A binder for this bacterial DUF302 domain-containing protein has to cover a chemically mixed surface. Strands, helices and a loop present leucine, isoleucine, phenylalanine and proline side chains, interspersed with charged groups and backbone polar atoms. The problem is to shield the nonpolar parts from water without stranding the polar ones. The structures and binding effects described here all come from computation, and none has been measured.

Target sequence: MKCGLKKKVTLPFAQSIANIKKELSNEGFLVLTEFNMRAILKDALGVEFESYILLGVLNPAFTHRILISQKEAGIFLPIQIAIYEEFGEIWVCSELASDSMGGAENPQLADIAAEMDISIGRAMERV

Starting design: SYEEELFRRLRRNPGRNAGFRRAFRRELRNAQRFLRRAERSIREKARSGRISEEEAAAYIAAVREASASTIERLARLFLNLLDLLNS

Predicted structure:
């Protein structure tokens, strides 16, 4: 399983969600989606699951630059960040924009993706 | 679209699929709420002069496109869950 950036966090689950949202907001990222996988699995399949939130985030300025450089790259947005509980610990796991958009075919797009990864990395350092 | 396919599948057994339908509709409403919040945040930045009106229009278009892509991903997830349940 590939996860670009992964960090164990120490705050309670609800506080960790609020904290990552705050630090992402400080970097200019908006939360576009928030999927409560525990609730979805409970309602859809009737199964119990540990706490799991999947955030879709994007920074509008980065997104605009990406779409100007290569319009079809929009299919790789928003960036997915998972916050989940496993064996009593809480993890934050973010994909990297460069994994999808960092190819040599468009160096301008690859540079934008790298800048975005650095910005996400700063947010994750503070959670 | 995957959303159209999902609703077509759910109508085949509406009582049995009520939980699926309810869960998907909740997530769809949540996505719309987040989109409106994002649009308001962008417009406020334009009103305060932090970005231009041209930048705000471009940013709103970008978030709307990303929102539509996310809804399709969600519908595909639900279709996969439905296949697992029926296998």
């Amino acid at each position: 399983m590939k996860c670009g950036l992964k960090k164990k966090v120490t705050l309670p689950f609800a506080q960790s969600i609020a904290n990552i949202k705050k630090e992402l907001s400080n970097e200019g990222f908006l939360v576009l989606t928030e999927f409560n996988m525990r609730a979805i699995l409970k309602d859809a399949l009737g199964v119990e699951f540990e706490s799991y939130i999947l955030l879709g985030v994007l920074n509008p300025a980065f997104t605009h630059r990406i779409l100007i450089s290569q319009k079809e790259a929009g299919i790789f947005l928003p960036i997915q960040i998972a916050i989940y509980e496993e064996f009593g610990e809480i993890w934050v796991c973010s994909e990297l924009a460069s994994d999808s958009m960092g190819g040599a075919e468009n160096p301008q797009l690859a540079d934008i993706a790298a800048e975005m990864d650095i910005s996400i990395g700063r947010a994750m350092e503070r959670v | 679209s995957y959303e159209e396919e999902l609703f077509r599948r759910l109508r085949r057994n509406p009582g049995r699929n009520a939980g699926f339908r309810r869960a998907f509709r909740r997530e769809l409403r949540n996505a719309q709420r987040f989109l409106r919040r994002a649009e308001r945040s962008i417009r406020e930045k334009a009103r305060s002069g932090r970005i231009s009106e041209e930048e705000a229009a471009a940013y709103i278009a970008a978030v709307r496109e990303a929102s539509a892509s996310t809804i399709e991903r969600l519908a595909r997830l639900f279709l996969n869950l439905l296949d697992l349940l029926n296998s």

The design is an 87-residue minibinder that meets the target with its second and third helices. Each variant is built on, and compared with, the best design so far, called the working design. Changes always refer to binder positions.

The first variant is S67H, in the third helix, where serine rests against the target's Leu32. The predicted effect is positive, and His67 enters the working design. Histidine only grazes Leu32, so the contacts do not explain the gain.

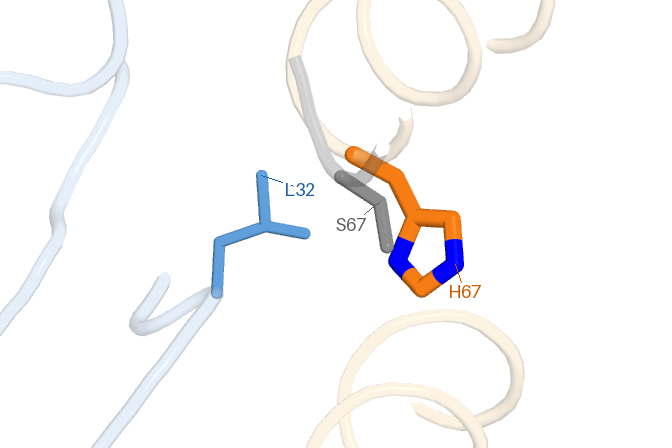
S67H beside the target's Leu32, with the old side chain in gray, the new one in orange and target residues in blue. Only one of the repeated predictions is pictured each time, with dashes for its possible hydrogen bonds; the description keeps to bonds found in a majority of the models.

A38P replaces a second-helix alanine that lightly brushes the target's Leu30. Here the predicted effect is negative, and alanine stays. Proline packs against the target's Leu30 and Leu32, but it lacks the amide hydrogen needed for helical hydrogen bonding, and the resulting strain probably outweighs the added contact.

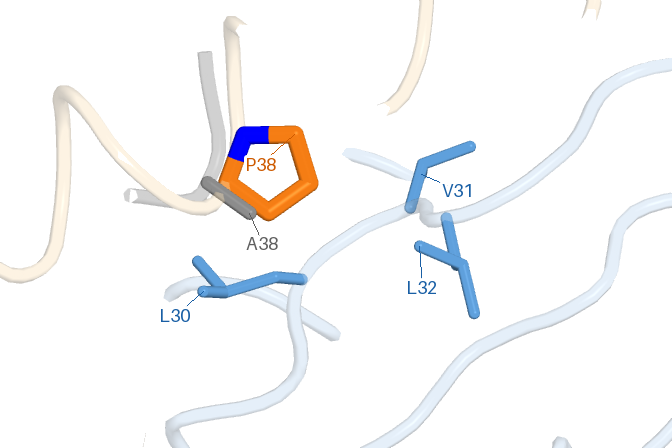
A38P with the target's Leu30, Val31 and Leu32.

F34S/A58K/Y59R alters both helices. The binder's Phe34 lies along the target strand from Val31 to Glu34, Ala58 touches the target's His64, and Tyr59 covers the target's Pro60, Ala61 and His64. The predicted effect is strongly negative, and the variant is dropped. No reliable bound arrangement emerges. Losing two aromatic rings at once may be responsible, though no single change can be blamed.

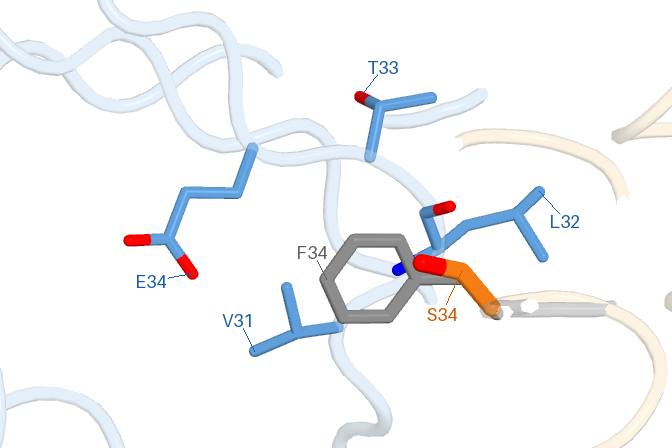
F34S with the target's Val31 through Glu34.

Y59N changes that third-helix tyrosine alone, removing the ring from the target's Pro60, Ala61 and His64. Its predicted effect is negative, so tyrosine is kept. Asparagine reaches only Pro60, and a new hydrogen bond from the binder's Ser69 to the backbone of the target's Gly74 apparently cannot make up for the lost coverage.

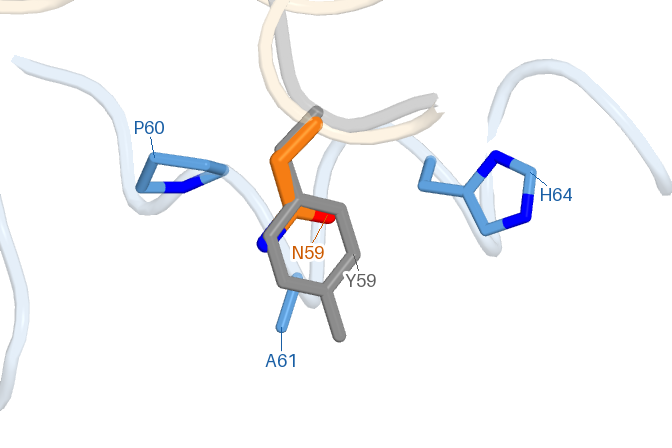
Y59N with the target's Pro60, Ala61 and His64.

In F34N/A62L/H67S, the outgoing residues are the phenylalanine on the target's Val31 to Glu34, an alanine on its Thr63 and the histidine grazing its Leu32. The predicted effect is roughly neutral, and the working design stands. Asn34 still touches the target's Val31 and Leu32, Leu62 spans Thr63 and His64, and Ser67 skims Leu32. Neighboring binder residues gain some contacts and lose others, so opposing effects may cancel.

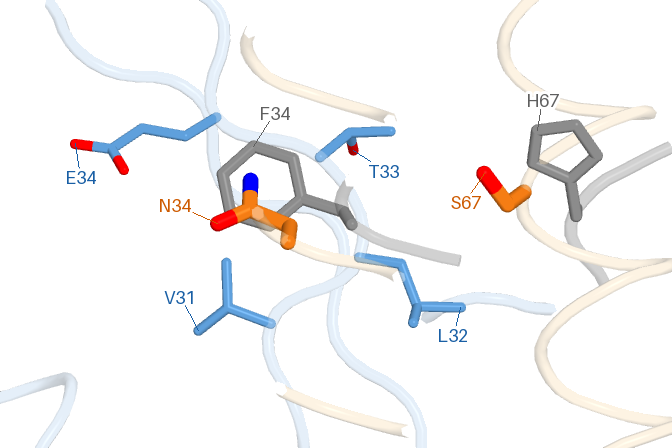
F34N and H67S with the target's Val31 through Glu34.

I42F enlarges a second-helix residue that sits against the target's Leu30 and Pro60. The change has a negative predicted effect and is set aside. The ring finds the same two partners, while the binder's Val63 loses touch with Pro60, suggesting that the extra bulk disturbs neighboring packing.

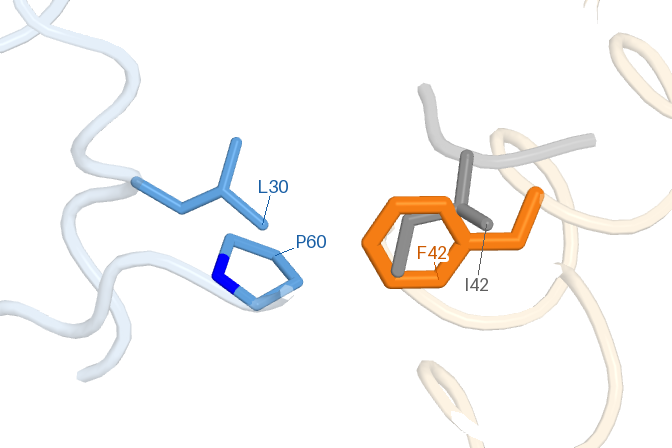
I42F with the target's Leu30 and Pro60.

Y59S puts a very small side chain in place of the tyrosine over the target's Pro60, Ala61 and His64. The predicted effect is strongly negative, and tyrosine again remains. Serine hardly reaches Pro60, and the binder's Ile42 comes away from the target's Leu30. Since serine fares worse than asparagine, the penalty seems to grow as more of this patch is uncovered.

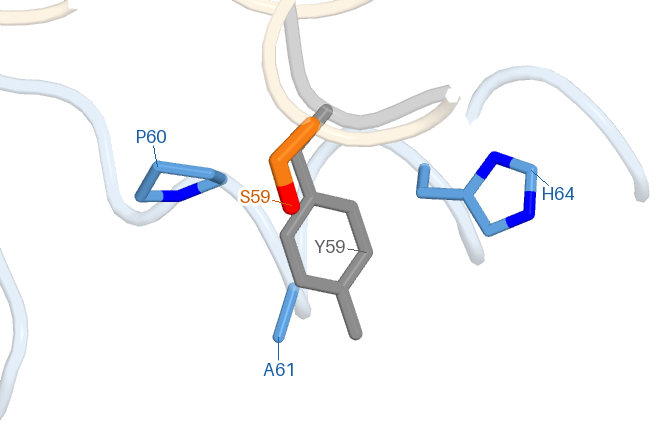
Y59S with the target's Pro60, Ala61 and His64.

F20V/A58R/A62L replaces a phenylalanine on the target's Ala44 and two alanines on its His64 and Thr63. Together they have a positive predicted effect, and all three are carried forward. Val20 keeps the Ala44 contact, Arg58 packs against His64 and hydrogen-bonds to it, and Leu62 covers both Thr63 and His64. The binder's Leu84 also meets the target's Leu45, although Ile42 and Val63 leave the target's Pro60. Fuller coverage of His64 is a plausible cause, but the credit belongs to the set.

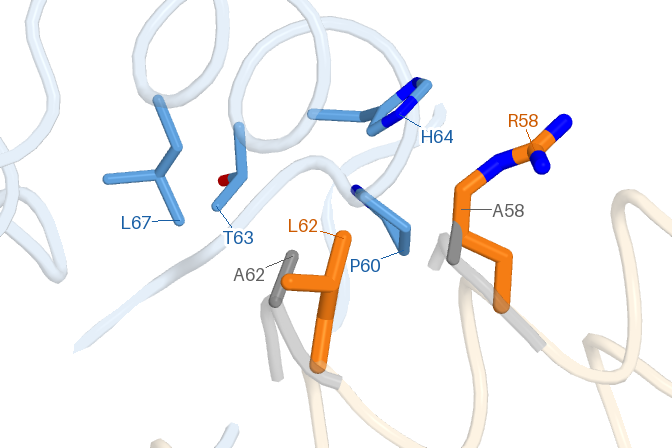
A62L and A58R with the target's Pro60, Thr63, His64 and Leu67.

R73L concerns a third-helix arginine that now only brushes the target's loop at Leu77 and Pro78. The predicted effect proves negative, and arginine is retained. Leucine makes no lasting contact with the target. Arginine hydrogen-bonded to the target's backbone here in the starting design, so its reach and polar tip probably suit this loop.

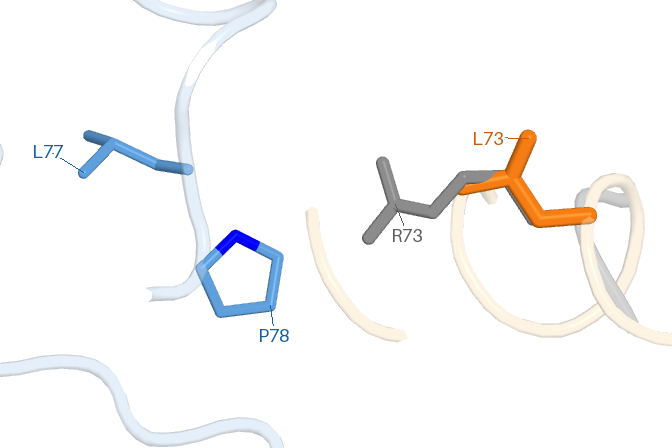
R73L with the target's Leu77 and Pro78.

V20L/F34Y/L62A alters the valine on the target's Ala44, the phenylalanine along its Val31 to Glu34 and the leucine on its Thr63 and His64. The combination is negative in its predicted effect and is not adopted. Leu20 still touches Ala44, and Tyr34 adds hydrogen bonds to the target's Lys21 and Glu34, but Ala62 no longer reaches His64. That loss may matter, and exposed hydrogen bonds often gain little because they compete with water.

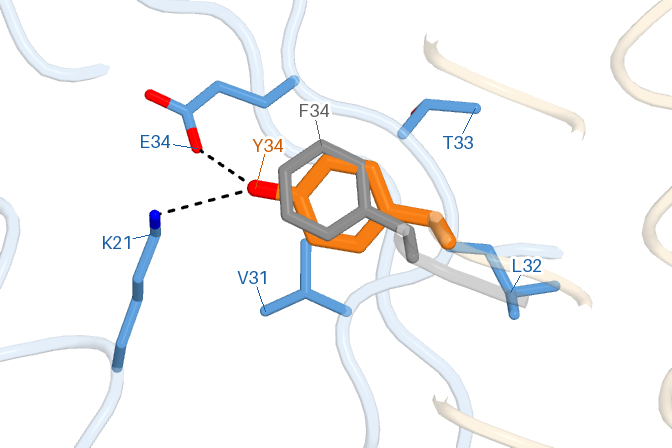
F34Y with the target's Lys21 and Val31 through Glu34.

F34E/R73E/L74F exchanges the same phenylalanine, the arginine near the target's Leu77 and Pro78, and a leucine on the target's Phe35. The predicted effect is negative, leaving the working design as it was. The binder's new Glu34 forms a salt bridge with the target's Lys21 but also approaches the target's own Glu34. Glu73 has no stable partner, while Phe74 touches the target's Phe35 and Ile40. Charge repulsion and the missing arginine could each contribute.

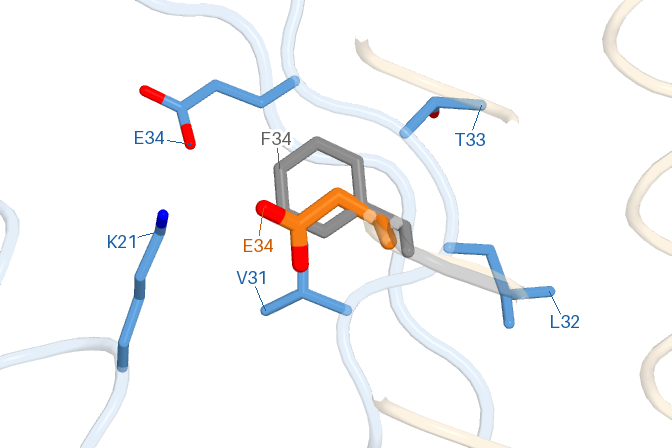
F34E with the target's Lys21 and Val31 through Glu34.

E27K reverses the charge of a second-helix glutamate that lies against the target's Ile40. The predicted effect is strongly negative, and glutamate stays. The complex cannot be modelled with confidence, so the cause is uncertain. One possibility is that lysine adds unfavorable positive charge to an already arginine-rich helix.

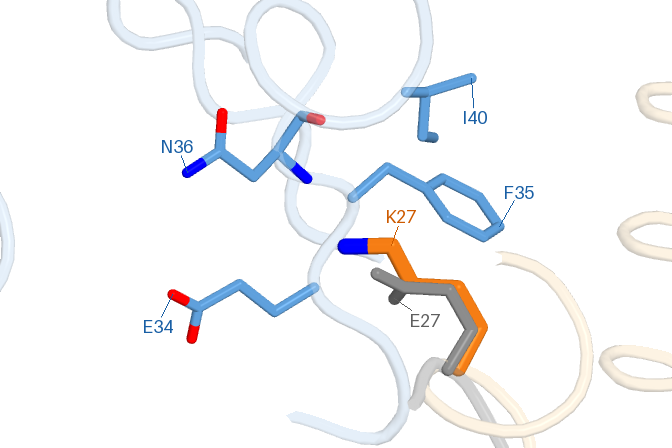
E27K with the target's Glu34, Phe35, Asn36 and Ile40.

I42V/L74M/L84Y modifies three nonpolar residues, which rest on the target's Leu30, Phe35 and Leu45, respectively. With a negative predicted effect, this variant is discarded. Met74 and Tyr84 keep their partners, whereas the shorter Val42 scarcely reaches Leu30. Looser packing there is a possible cause, though the three changes are not separated.

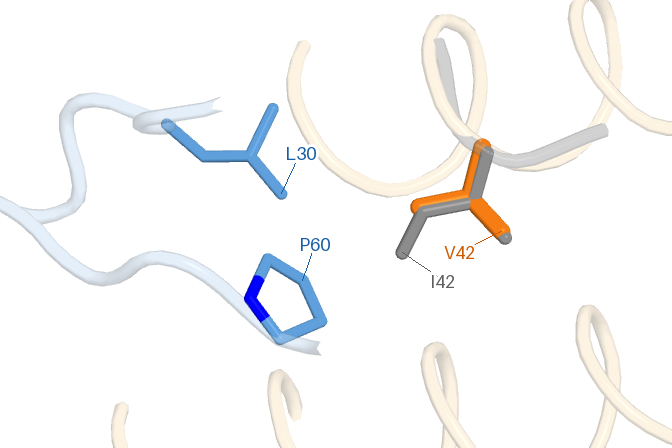
I42V with the target's Leu30 and Pro60.

F78V shrinks the third-helix side chain that packs against the target's Ile40. The predicted effect is strongly negative, so phenylalanine is kept. Valine makes no persistent target contact. It is nonpolar but evidently too short to fill the space, and its branching also suits a helix poorly.

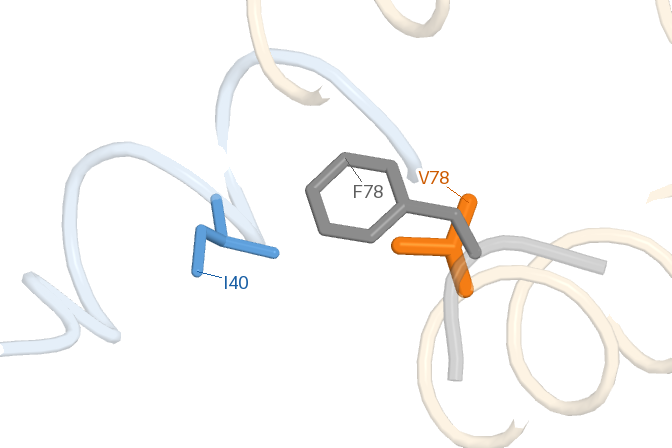
F78V with the target's Ile40.

A23N replaces a second-helix alanine in marginal contact with the target's Asp43. This change has a strongly negative predicted effect and is rejected. Asparagine packs against Asp43 and hydrogen-bonds to it, so the contacts alone do not account for the result. Crowding, or asparagine's weaker preference for helices, may cost more than the bond returns.

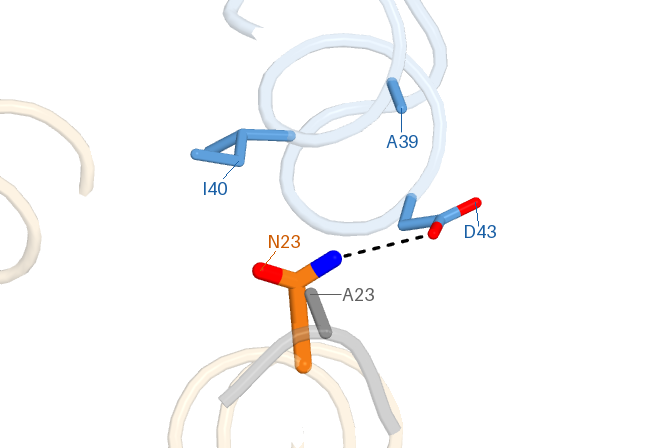
A23N with the target's Ala39, Ile40 and Asp43.

L81E introduces a charge where a third-helix leucine lightly touches the target's Ile40, Leu41, Ala44 and Leu45. The predicted effect is again strongly negative, and leucine remains. Glutamate stays loosely near the last three, none of which can pair with a carboxylate. Taking a charge out of water into these nonpolar surroundings is the likely cost.

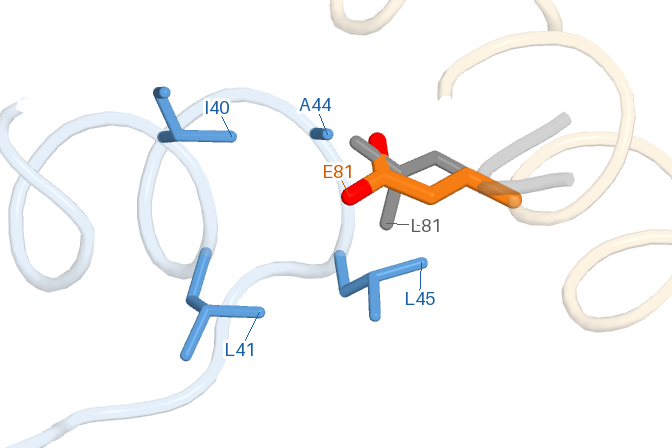
L81E with the target's Ile40, Leu41, Ala44 and Leu45.

T70A trims a third-helix threonine that sits on the target's Thr33. The predicted effect is strongly positive, and Ala70 joins the working design. Alanine packs against the target's Pro78 instead. The binder's Ala66 now meets the target's Leu58, Glu27 reaches the target's Phe35, and Arg73 hydrogen-bonds to the backbone of Pro78. A small, helix-favoring residue appears to let the helix settle more closely.

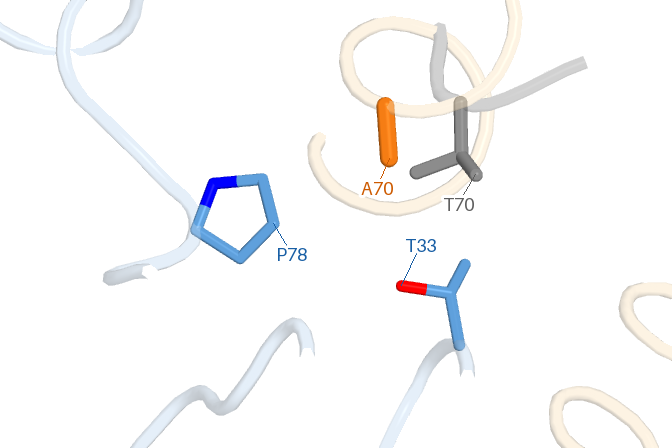
T70A with the target's Thr33 and Pro78.

E27Q/N30S/F34S changes the glutamate on the target's Phe35 and Ile40, an asparagine with no consistent target contact, and the phenylalanine on the target's Val31, Leu32 and Glu34. The predicted effect is about neutral, and the changes are not taken up. Gln27 keeps its packing and hydrogen-bonds to the target's backbone at Asn36, Ser30 does so at Glu34, and Ser34 touches only Leu32. The new bonds may offset the lost ring, which suggests that neither an acid at binder position 27 nor an aromatic at 34 is indispensable.

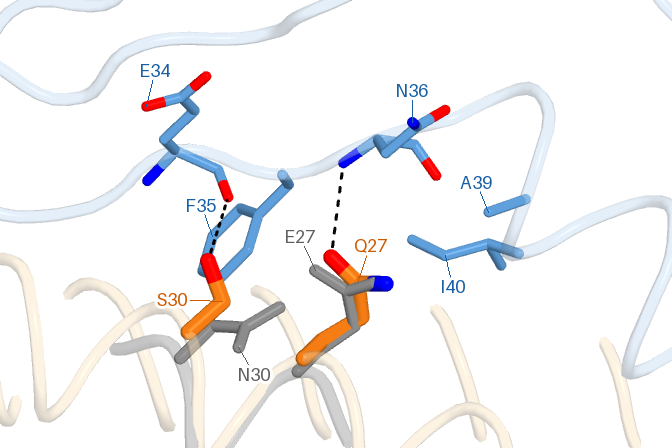
E27Q and N30S with the target's Glu34, Phe35, Asn36, Ala39 and Ile40.

The best design overall therefore carries F20V/A58R/A62L/S67H/T70A. It is predicted to be far better than the start, with a confidently modelled interface.

Final design: SYEEELFRRLRRNPGRNAGVRRAFRRELRNAQRFLRRAERSIREKARSGRISEEEAARYIALVREAHASAIERLARLFLNLLDLLNS

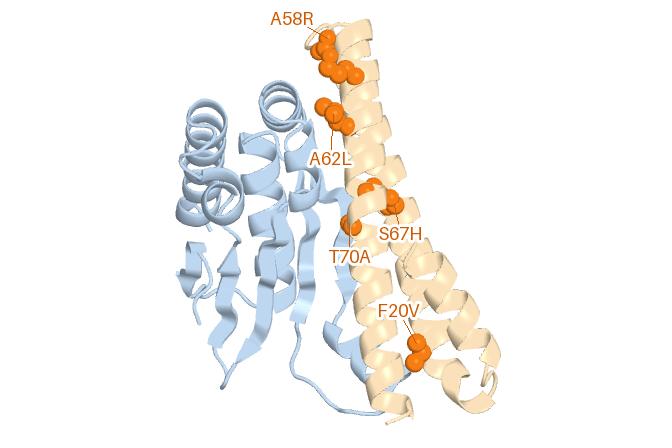
The final complex, with the target in pale blue, the binder in pale orange and side chains that differ from the start as orange spheres.

The predictions favor a binder that covers the target's nonpolar patches with side chains of fitting size. Around the target's Ile40 and Leu45, this means a large hydrophobic residue at binder position 78 and a nonpolar one at 81. Over the target's Pro60 and Ala61 it means the broad ring of Tyr59, and beside the target's Leu30 the moderate bulk of Ile42. Alanine is preferred at binder positions 23, 38 and 70, and Arg73 supplies hydrogen bonds to the target's loop backbone. The binder's Arg58 and Leu62 cover the target's His64, although their support comes from combined changes, while Arg26 pairs with the target's Asp43 but is never varied. Position 34 appears more tolerant when other contacts compensate.

The same predictions argue against shrinking binder positions 59 or 78, enlarging 42, or placing proline at 38, lysine at 27 or an acid at 81. They also caution against valuing a hydrogen bond or salt bridge in isolation, since several variants gain one and are still predicted to bind less well.